Substitutions in a nanobody against YaaA

The target, S4 domain-containing protein YaaA from Tissierellia: MEEIIIDTEFIKLDSLLKYAAVVQTGADAKFFISEGLVLVDGEVETRRGRKIYDGMTVKILADEEVNLIVKKR

The starting nanobody, numbered sequentially along its chain: QVQLVESGGGVVQPGRSLRLSCAASGFDVRYHGMGWYRQAPGKQRELVASIYASGSYTNYADSVKGRFTISRDNSKNTMYLQMNSLKPEDTAVYYCATVILRDGDAYDYWGQGTQVTVSS

In silico complex, binder last:
Amino acid sequence: MEEIIIDTEFIKLDSLLKYAAVVQTGADAKFFISEGLVLVDGEVETRRGRKIYDGMTVKILADEEVNLIVKKR
Amino acid sequence: QVQLVESGGGVVQPGRSLRLSCAASGFDVRYHGMGWYRQAPGKQRELVASIYASGSYTNYADSVKGRFTISRDNSKNTMYLQMNSLKPEDTAVYYCATVILRDGDAYDYWGQGTQVTVSS
């Protein structure tokens, strides 16, 4: 479980994937999200603008599974 | 103000090593995903190596795997690229980059670049 620290109230899902360096471009973030390869709190999320708040978890089903938890500081 | 400054580029013979540095200011490298990119003349900029915001996972382009190592020193707020066994095809301007959050959106920030030339 990788801890991702944000200094904003939330982070949009596509921005989170870029911010954590899971993907390098918005196009790659959009691809993973639209293909159903991203779960927010255990449920598939296909909206790239989904707001992710403190304590929420995000799983990315890439070649190796990536598990993120967002923490607001 | 966010700023990234690359250094450590130069002209070297094939087979030699260089270590690039990316000194960061205006943010803490510990909490941001960062990467090294390169652009050779007439080619598109490409990812060389990246490190997750947590710092525990790294990714490399196939062409550099086993030769290049990304790392960072949180106490110096600096990211590094150790480049071993350099080849002429590694010749490029190398850039470091990061992503900064503003109002929940991600914005890309780039350094000025440092030239690496591998030639006999």
């Amino acid at each position: 479980m990788e801890e991702i620290i944000i200094d904003t109230e939330f982070i949009k899902l596509d921005s989170l994937l870029k911010y954590a360096a899971v993907v390098q471009t918005g196009a790659d973030a959009k691809f993973f999200i639209s293909e159903g390869l991203v779960l927010v709190d255990g449920e598939v999320e296909t909206r790239r603008g989904r707001k992710i708040y403190d304590g929420m978890t995000v799983k990315i089903l890439a070649d190796e599974e990536v598990n993120l938890i967002v923490k607001k500081r | 103000q966010v700023q990234l400054v690359e250094s450590g580029g130069g002209v070297v013979q094939p087979g030699r090593s260089l270590r690039l540095s990316c000194a960061a200011s205006g943010f803490d490298v510990r909490y941001h995903g960062m990467g090294w990119y390169r652009q050779a003349p007439g080619k598109q900029r490409e990812l060389v190596a990246s490190i997750y915001a947590s710092g525990s996972y790294t990714n490399y382009a196939d062409s550099v795997k086993g030769r290049f190592t990304i790392s960072r020193d949180n106490s110096k707020n600096t990211m590094y690229l150790q480049m071993n066994s350099l080849k002429p095809e590694d010749t490029a301007v190398y850039y470091c980059a990061t992503v900064i959050l503003r109002d929940g959106d991600a914005y890309d920030y780039w350094g000025q670049g440092t030239q690496v030339t591998v030639s006999s």

All structures here are computed models, and the binding outcomes drawn from them are predictions, not measurements.

1. Q: If the binder carried S50T in CDR2, would it bind more strongly? A: No, predicted binding stays about the same. Serine and threonine both only graze target Ala21 and Gln24. The starting design remains the template, the best design so far, from which each mutant is made.

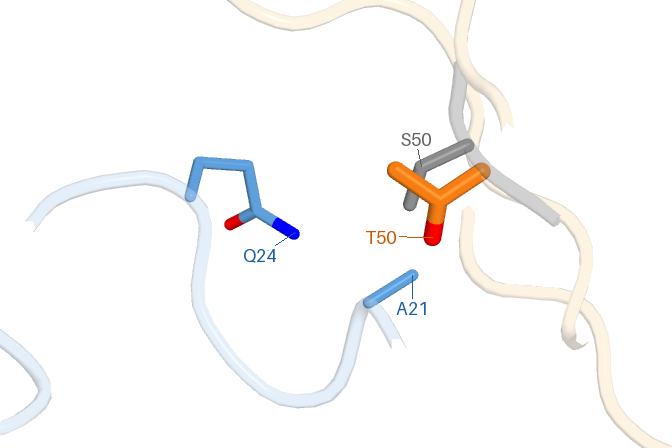
S50T beside target Ala21 and Gln24, with the old side chain gray, the new one orange and target residues blue. In every panel, a dashed line is a polar contact in that particular model; the text goes by what most predictions agree on, which may be fewer bonds.

2. Q: Is Y52N in CDR2 neutral for binding? A: No, it is predicted to be beneficial. Tyrosine rests against target Ala21, Val22 and Val66, whereas asparagine only brushes Glu2, Ala20 and Ala21. These reduced contacts do not explain the gain. The mutant becomes the template.

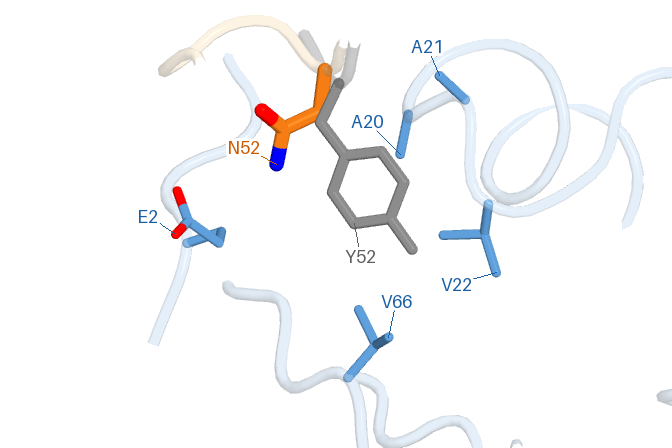
Y52N with target Glu2, Ala20, Ala21, Val22 and Val66.

3. Q: What consequence does L101D in CDR3 have? A: Predicted binding becomes weaker. Leucine nestles against target Ile6, Ile11 and Tyr19. Aspartate adds hydrogen bonds to target Thr8, Tyr19 and the backbone of Asp7 and Thr8, but loses Ile11 and brings its negative charge near Asp7. Repulsion and lost hydrophobic contact probably outweigh the new bonds.

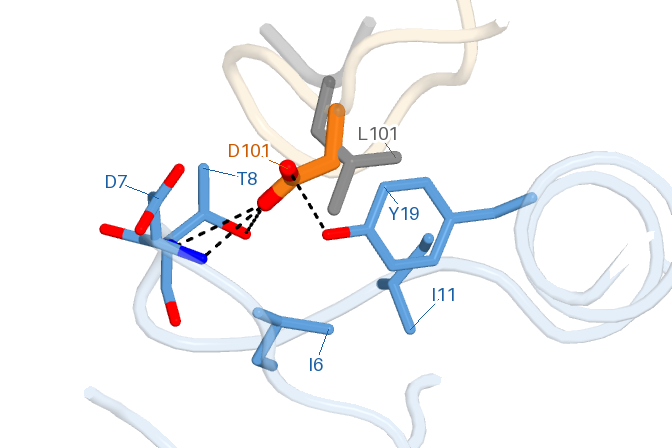
L101D with target Ile6, Asp7, Thr8, Ile11 and Tyr19.

4. Q: True or false: relative to the template, Y31D in CDR1 with D108W in CDR3 would favor binding. A: False; predicted binding is far weaker. Binder Tyr31 lies against target Ile5 and Arg73, and binder Asp108 pairs with target Lys18. The mutant cannot be placed reliably, so its contacts are unknown, and neither substitution can be blamed alone.

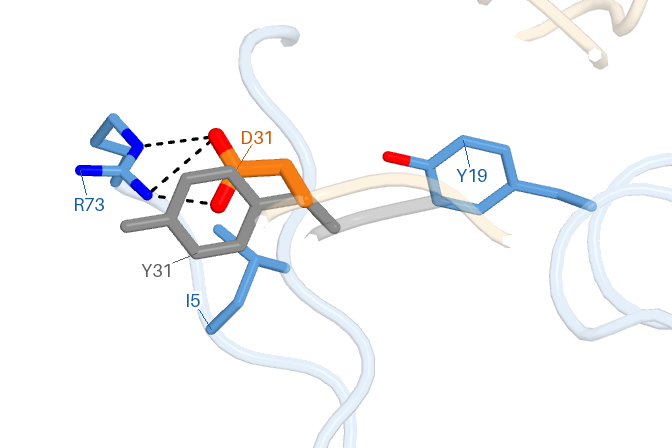
Y31D with target Ile5, Tyr19 and Arg73.

5. Q: Would Y57V in CDR2 strengthen binding? A: No, binding is predicted to weaken instead. Tyrosine touches target Ala21 lightly, while valine makes no lasting contact. Binder Ser50 also loses its hydrogen bond to target Gln24, suggesting an indirect effect on the loop.

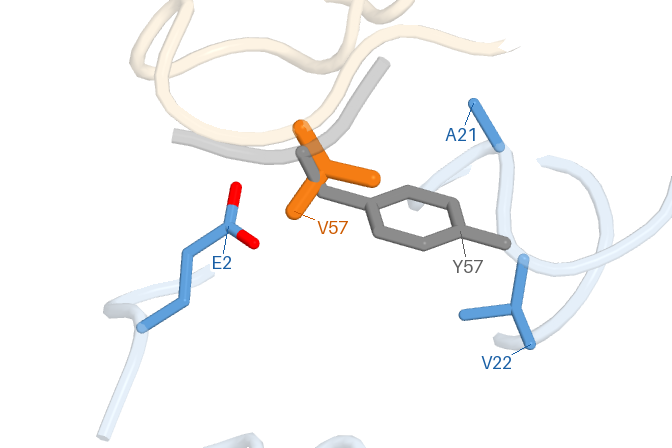
Y57V with target Glu2, Ala21 and Val22.

6. Q: Is L101Y a neutral change? A: No, it is predicted to be highly detrimental. The mutant has no dependable modeled position on the target. Possibly the site formed by target Ile6, Ile11 and Tyr19 fits leucine but cannot take a larger ring with a polar tip.

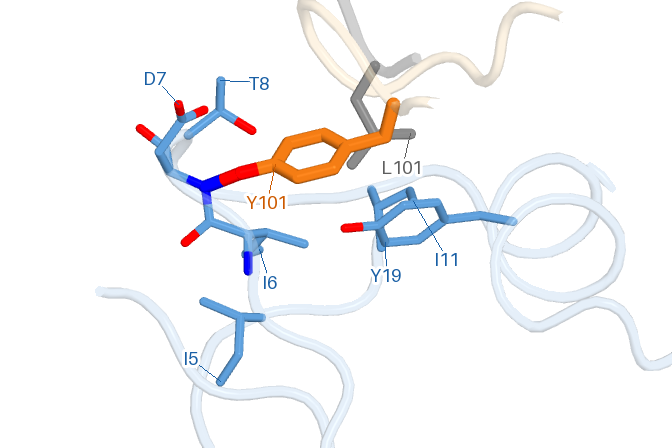
L101Y with target residues including Ile6, Ile11 and Tyr19.

7. Q: What do Y57R in CDR2 and V99L in CDR3 together do to binding? A: Predicted binding becomes stronger. Arginine forms a salt bridge with target Glu2 and hydrogen bonds to the backbone of Ala20 and Ala21. Leucine keeps valine's contact with target Tyr19 and also reaches Lys18, which loses its salt bridge to binder Asp108. Either substitution could contribute, and both enter the template.

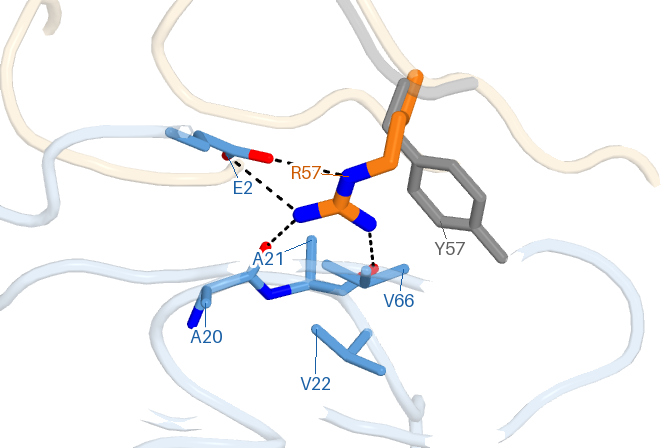
Y57R with target Glu2, Ala20, Ala21, Val22 and Val66.

8. Q: True or false: A106H in CDR3 would favor binding. A: False; it is predicted to disfavor binding greatly. Alanine sits against target Ser15 and bonds to it through the backbone. Histidine touches and hydrogen-bonds to target Ser15 and Lys18, binder Asp108 regains its salt bridge, and binder Gly33 gains a backbone bond to target Tyr19. These contacts do not explain the loss, though the site may need a small residue.

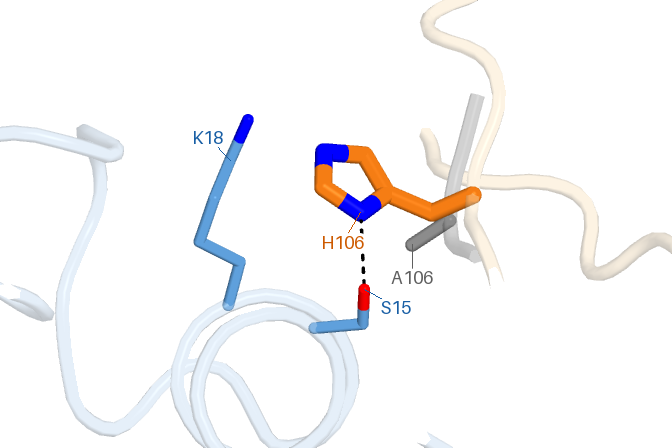
A106H with target Ser15 and Lys18.

9. Q: If the binder carried R57F, would binding get stronger? A: No, it is expected to weaken. Phenylalanine cannot replace arginine's salt bridge or hydrogen bonds and finds no stable partner. Binder Tyr31, Leu47 and Asn52 also lose contacts with target Ile5, Gln24 and Glu2, respectively. The return of binder Asp108's salt bridge apparently does not compensate.

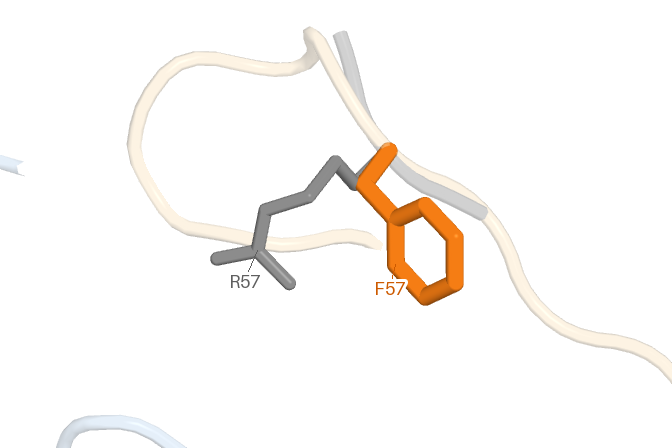
R57F, with the old binder laid onto the new pose and no target residue near enough to draw.

10. Q: Is R102E in CDR3 neutral as far as binding goes? A: Yes, it is predicted to be about neutral. Both side chains merely skim target Thr8, which may be why reversing the charge matters little. The template keeps arginine.

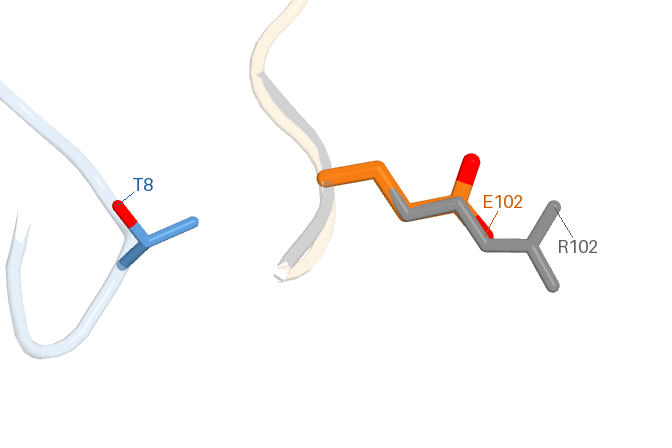
R102E with target Thr8.

11. Q: What consequence does H32N in CDR1 have? A: Modeled binding becomes weaker. Asparagine keeps histidine's contact with target Tyr19 and adds a hydrogen bond, while binder Gly33 gains a backbone bond to the same residue. The contacts leave the loss unexplained.

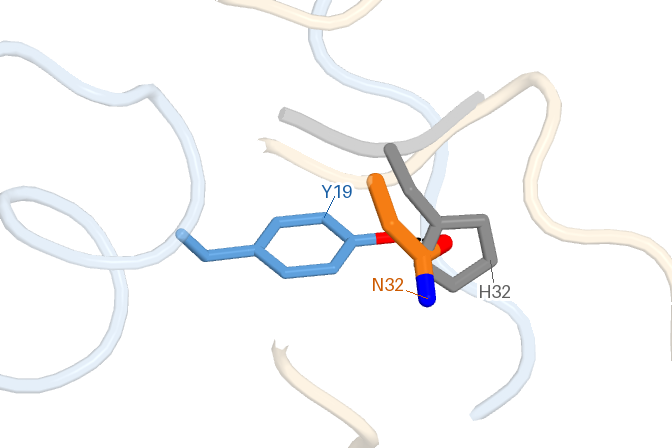
H32N with target Tyr19.

12. Q: True or false: relative to the template, the reversion N52Y would favor binding. A: False; it is predicted to disfavor it. In this template, binder Asn52 hydrogen-bonds to target Glu2. Tyrosine trades that for contact with target Ala20 and Ala21, including a bond to the Ala21 backbone. Although binder His32 and Ser54 also gain hydrogen bonds, the small amide seems the better fit.

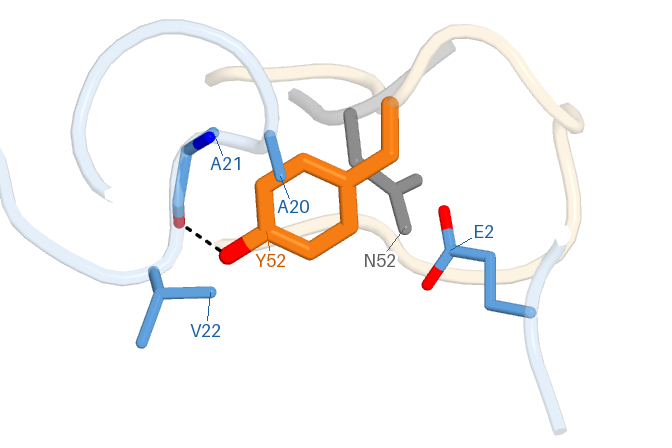
N52Y with target Glu2, Ala20, Ala21 and Val22.

13. Q: Would Y31F make binding stronger? A: No, predicted binding stays about the same. Phenylalanine preserves the contacts with target Ile5 and Arg73 and the backbone bond to Tyr19, so the hydroxyl appears dispensable. The template keeps tyrosine.

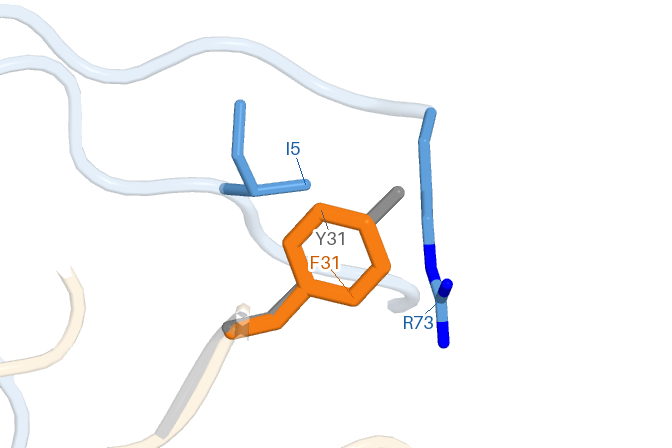
Y31F with target Ile5 and Arg73.

14. Q: Is N52I together with L99V neutral? A: No, the pair is predicted to be very detrimental. Isoleucine presses against target Glu2 without asparagine's hydrogen bond. The shorter valine keeps target Tyr19 but loses Lys18, which pairs with binder Asp108 again. Either substitution, or both, could account for the drop.

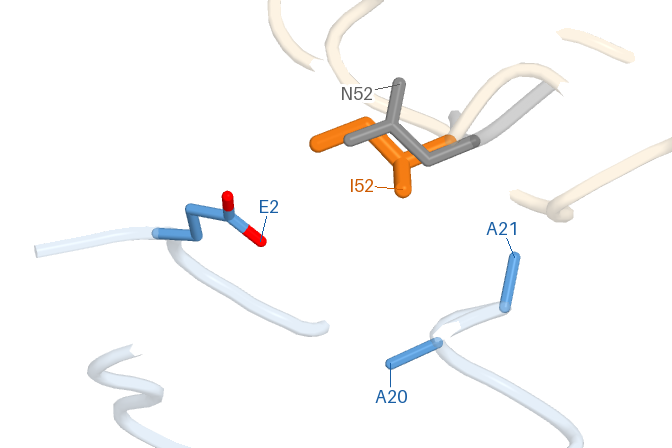
N52I with target Glu2, Ala20 and Ala21.

15. Q: How does H32W combined with N52L affect binding? A: Predicted binding becomes much weaker. Tryptophan touches target Asp7 as well as Tyr19, and leucine replaces the hydrogen bond to target Glu2 with simple packing. Binder Tyr31 loses target Ile5, while binder Asp108 regains its salt bridge. Added bulk in CDR1 and a nonpolar group beside a carboxylate are both plausible costs.

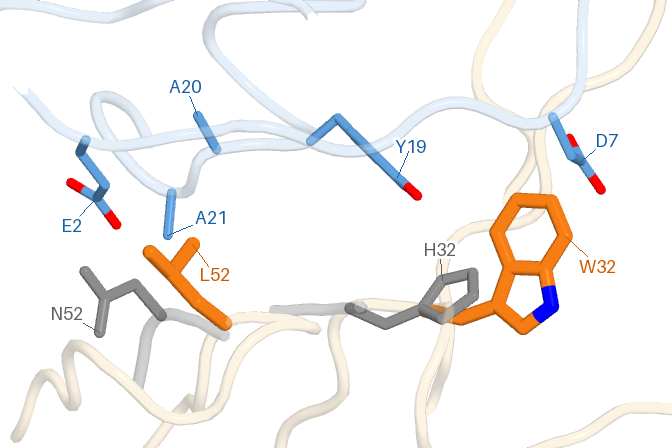
N52L and H32W with target Glu2, Asp7, Tyr19, Ala20 and Ala21.

16. Q: True or false: G33P in CDR1 would favor binding. A: True, according to the prediction. Glycine hardly meets target Tyr19 in this template, whereas proline rests against it, and binder His32 gains a hydrogen bond to it. Proline's ring adds nonpolar surface and may also stiffen the loop. This mutant becomes the template.

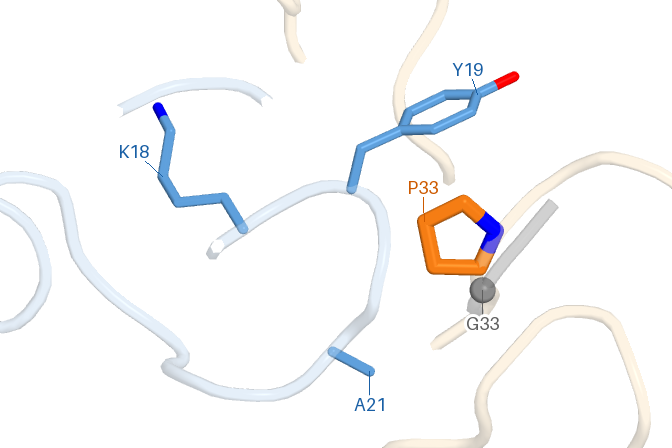
G33P with target Lys18, Tyr19 and Ala21.

17. Q: If this template carried L101D, would binding get stronger? A: No, it is again predicted to weaken. Aspartate makes the same hydrogen bonds as before, loses target Ile11 and approaches the like charge of Asp7. Binder Arg57 and Asp105 also lose packing against target Val22 and Lys12, respectively, although Asp105 is no longer close to target Asp14.

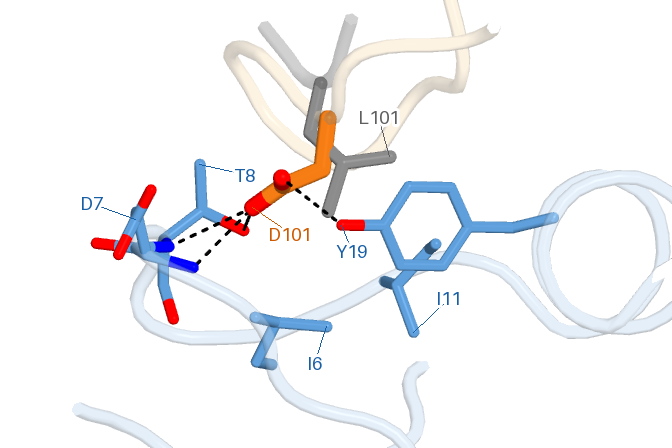
L101D with target Ile6, Asp7, Thr8, Ile11 and Tyr19.

18. Q: Is R57M a neutral change? A: No, it is computed to be detrimental. Methionine only brushes target Ala20 and Ala21, giving up arginine's bonds to their backbone, the Glu2 salt bridge and contact with Val22. Binder Ser54 and Ser56 gain hydrogen bonds to target Glu2, while binder Ser50 loses its bond to target Gln24. A long, flexible side chain alone seems insufficient.

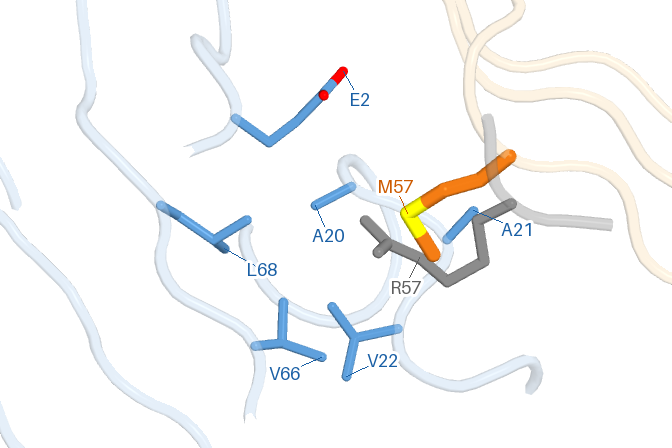
R57M with target residues including Glu2, Ala20, Ala21 and Val22.

19. Q: What consequence do Y31E in CDR1 and D103M in CDR3 have together? A: Predicted binding becomes weaker. Glutamate keeps the backbone bond to target Tyr19 and forms a salt bridge with Arg73, but loses the ring's packing against Ile5 and Arg73. Binder position 103 stays peripheral, near target Thr8 and Phe10. Losing the ring is a plausible cause, but neither substitution is tested alone.

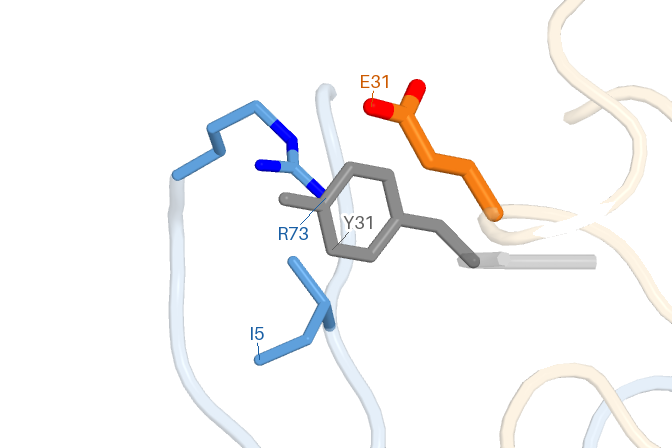
Y31E with target Ile5 and Arg73.

The best design carries Y52N, Y57R, V99L and G33P. It has a confidently modeled interface and is predicted to bind far better than the starting nanobody.

Its sequence: QVQLVESGGGVVQPGRSLRLSCAASGFDVRYHPMGWYRQAPGKQRELVASINASGSRTNYADSVKGRFTISRDNSKNTMYLQMNSLKPEDTAVYYCATLILRDGDAYDYWGQGTQVTVSS

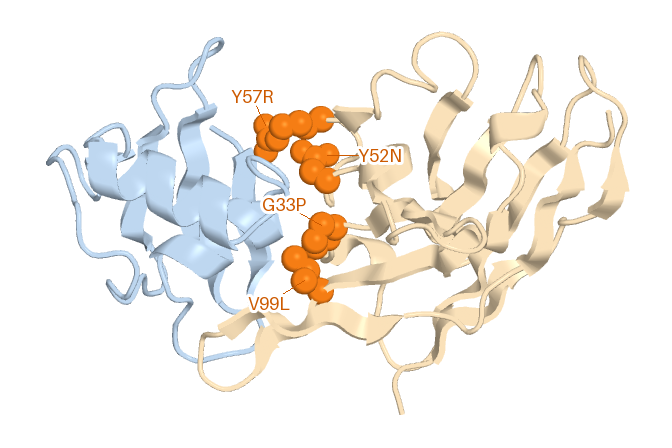
The whole final complex, with the target pale blue, the binder pale orange and side chains that differ from the start as orange spheres.

The predictions favor a binder that surrounds target Tyr19 with close-fitting side chains, here His32, Pro33, Leu99 and Leu101. Binder Leu101 also covers target Ile6 and Ile11, and an aromatic residue at binder position 31, tyrosine or phenylalanine, lies against target Ile5 and Arg73.

Near target Glu2, they favor polar partners: a small amide at binder position 52 and arginine at 57, which supplies both a positive charge and hydrogen bonds to the target backbone. Binder Gly104 and Asp105 engage target Lys12, though no mutant tests them. Threonine at binder position 50 and glutamate at 102 make little difference.

In the binder, the predictions argue against aspartate or tyrosine at 101, histidine in place of the small Ala106, asparagine at 32, tyrosine at 52 and nonpolar residues at 57. Acidic residues at 31 and aliphatic ones at 52 also look unfavorable, though they appear only in double mutants. Extra hydrogen bonds alone are a poor guide, since several mutants gain them and are still predicted to bind more weakly.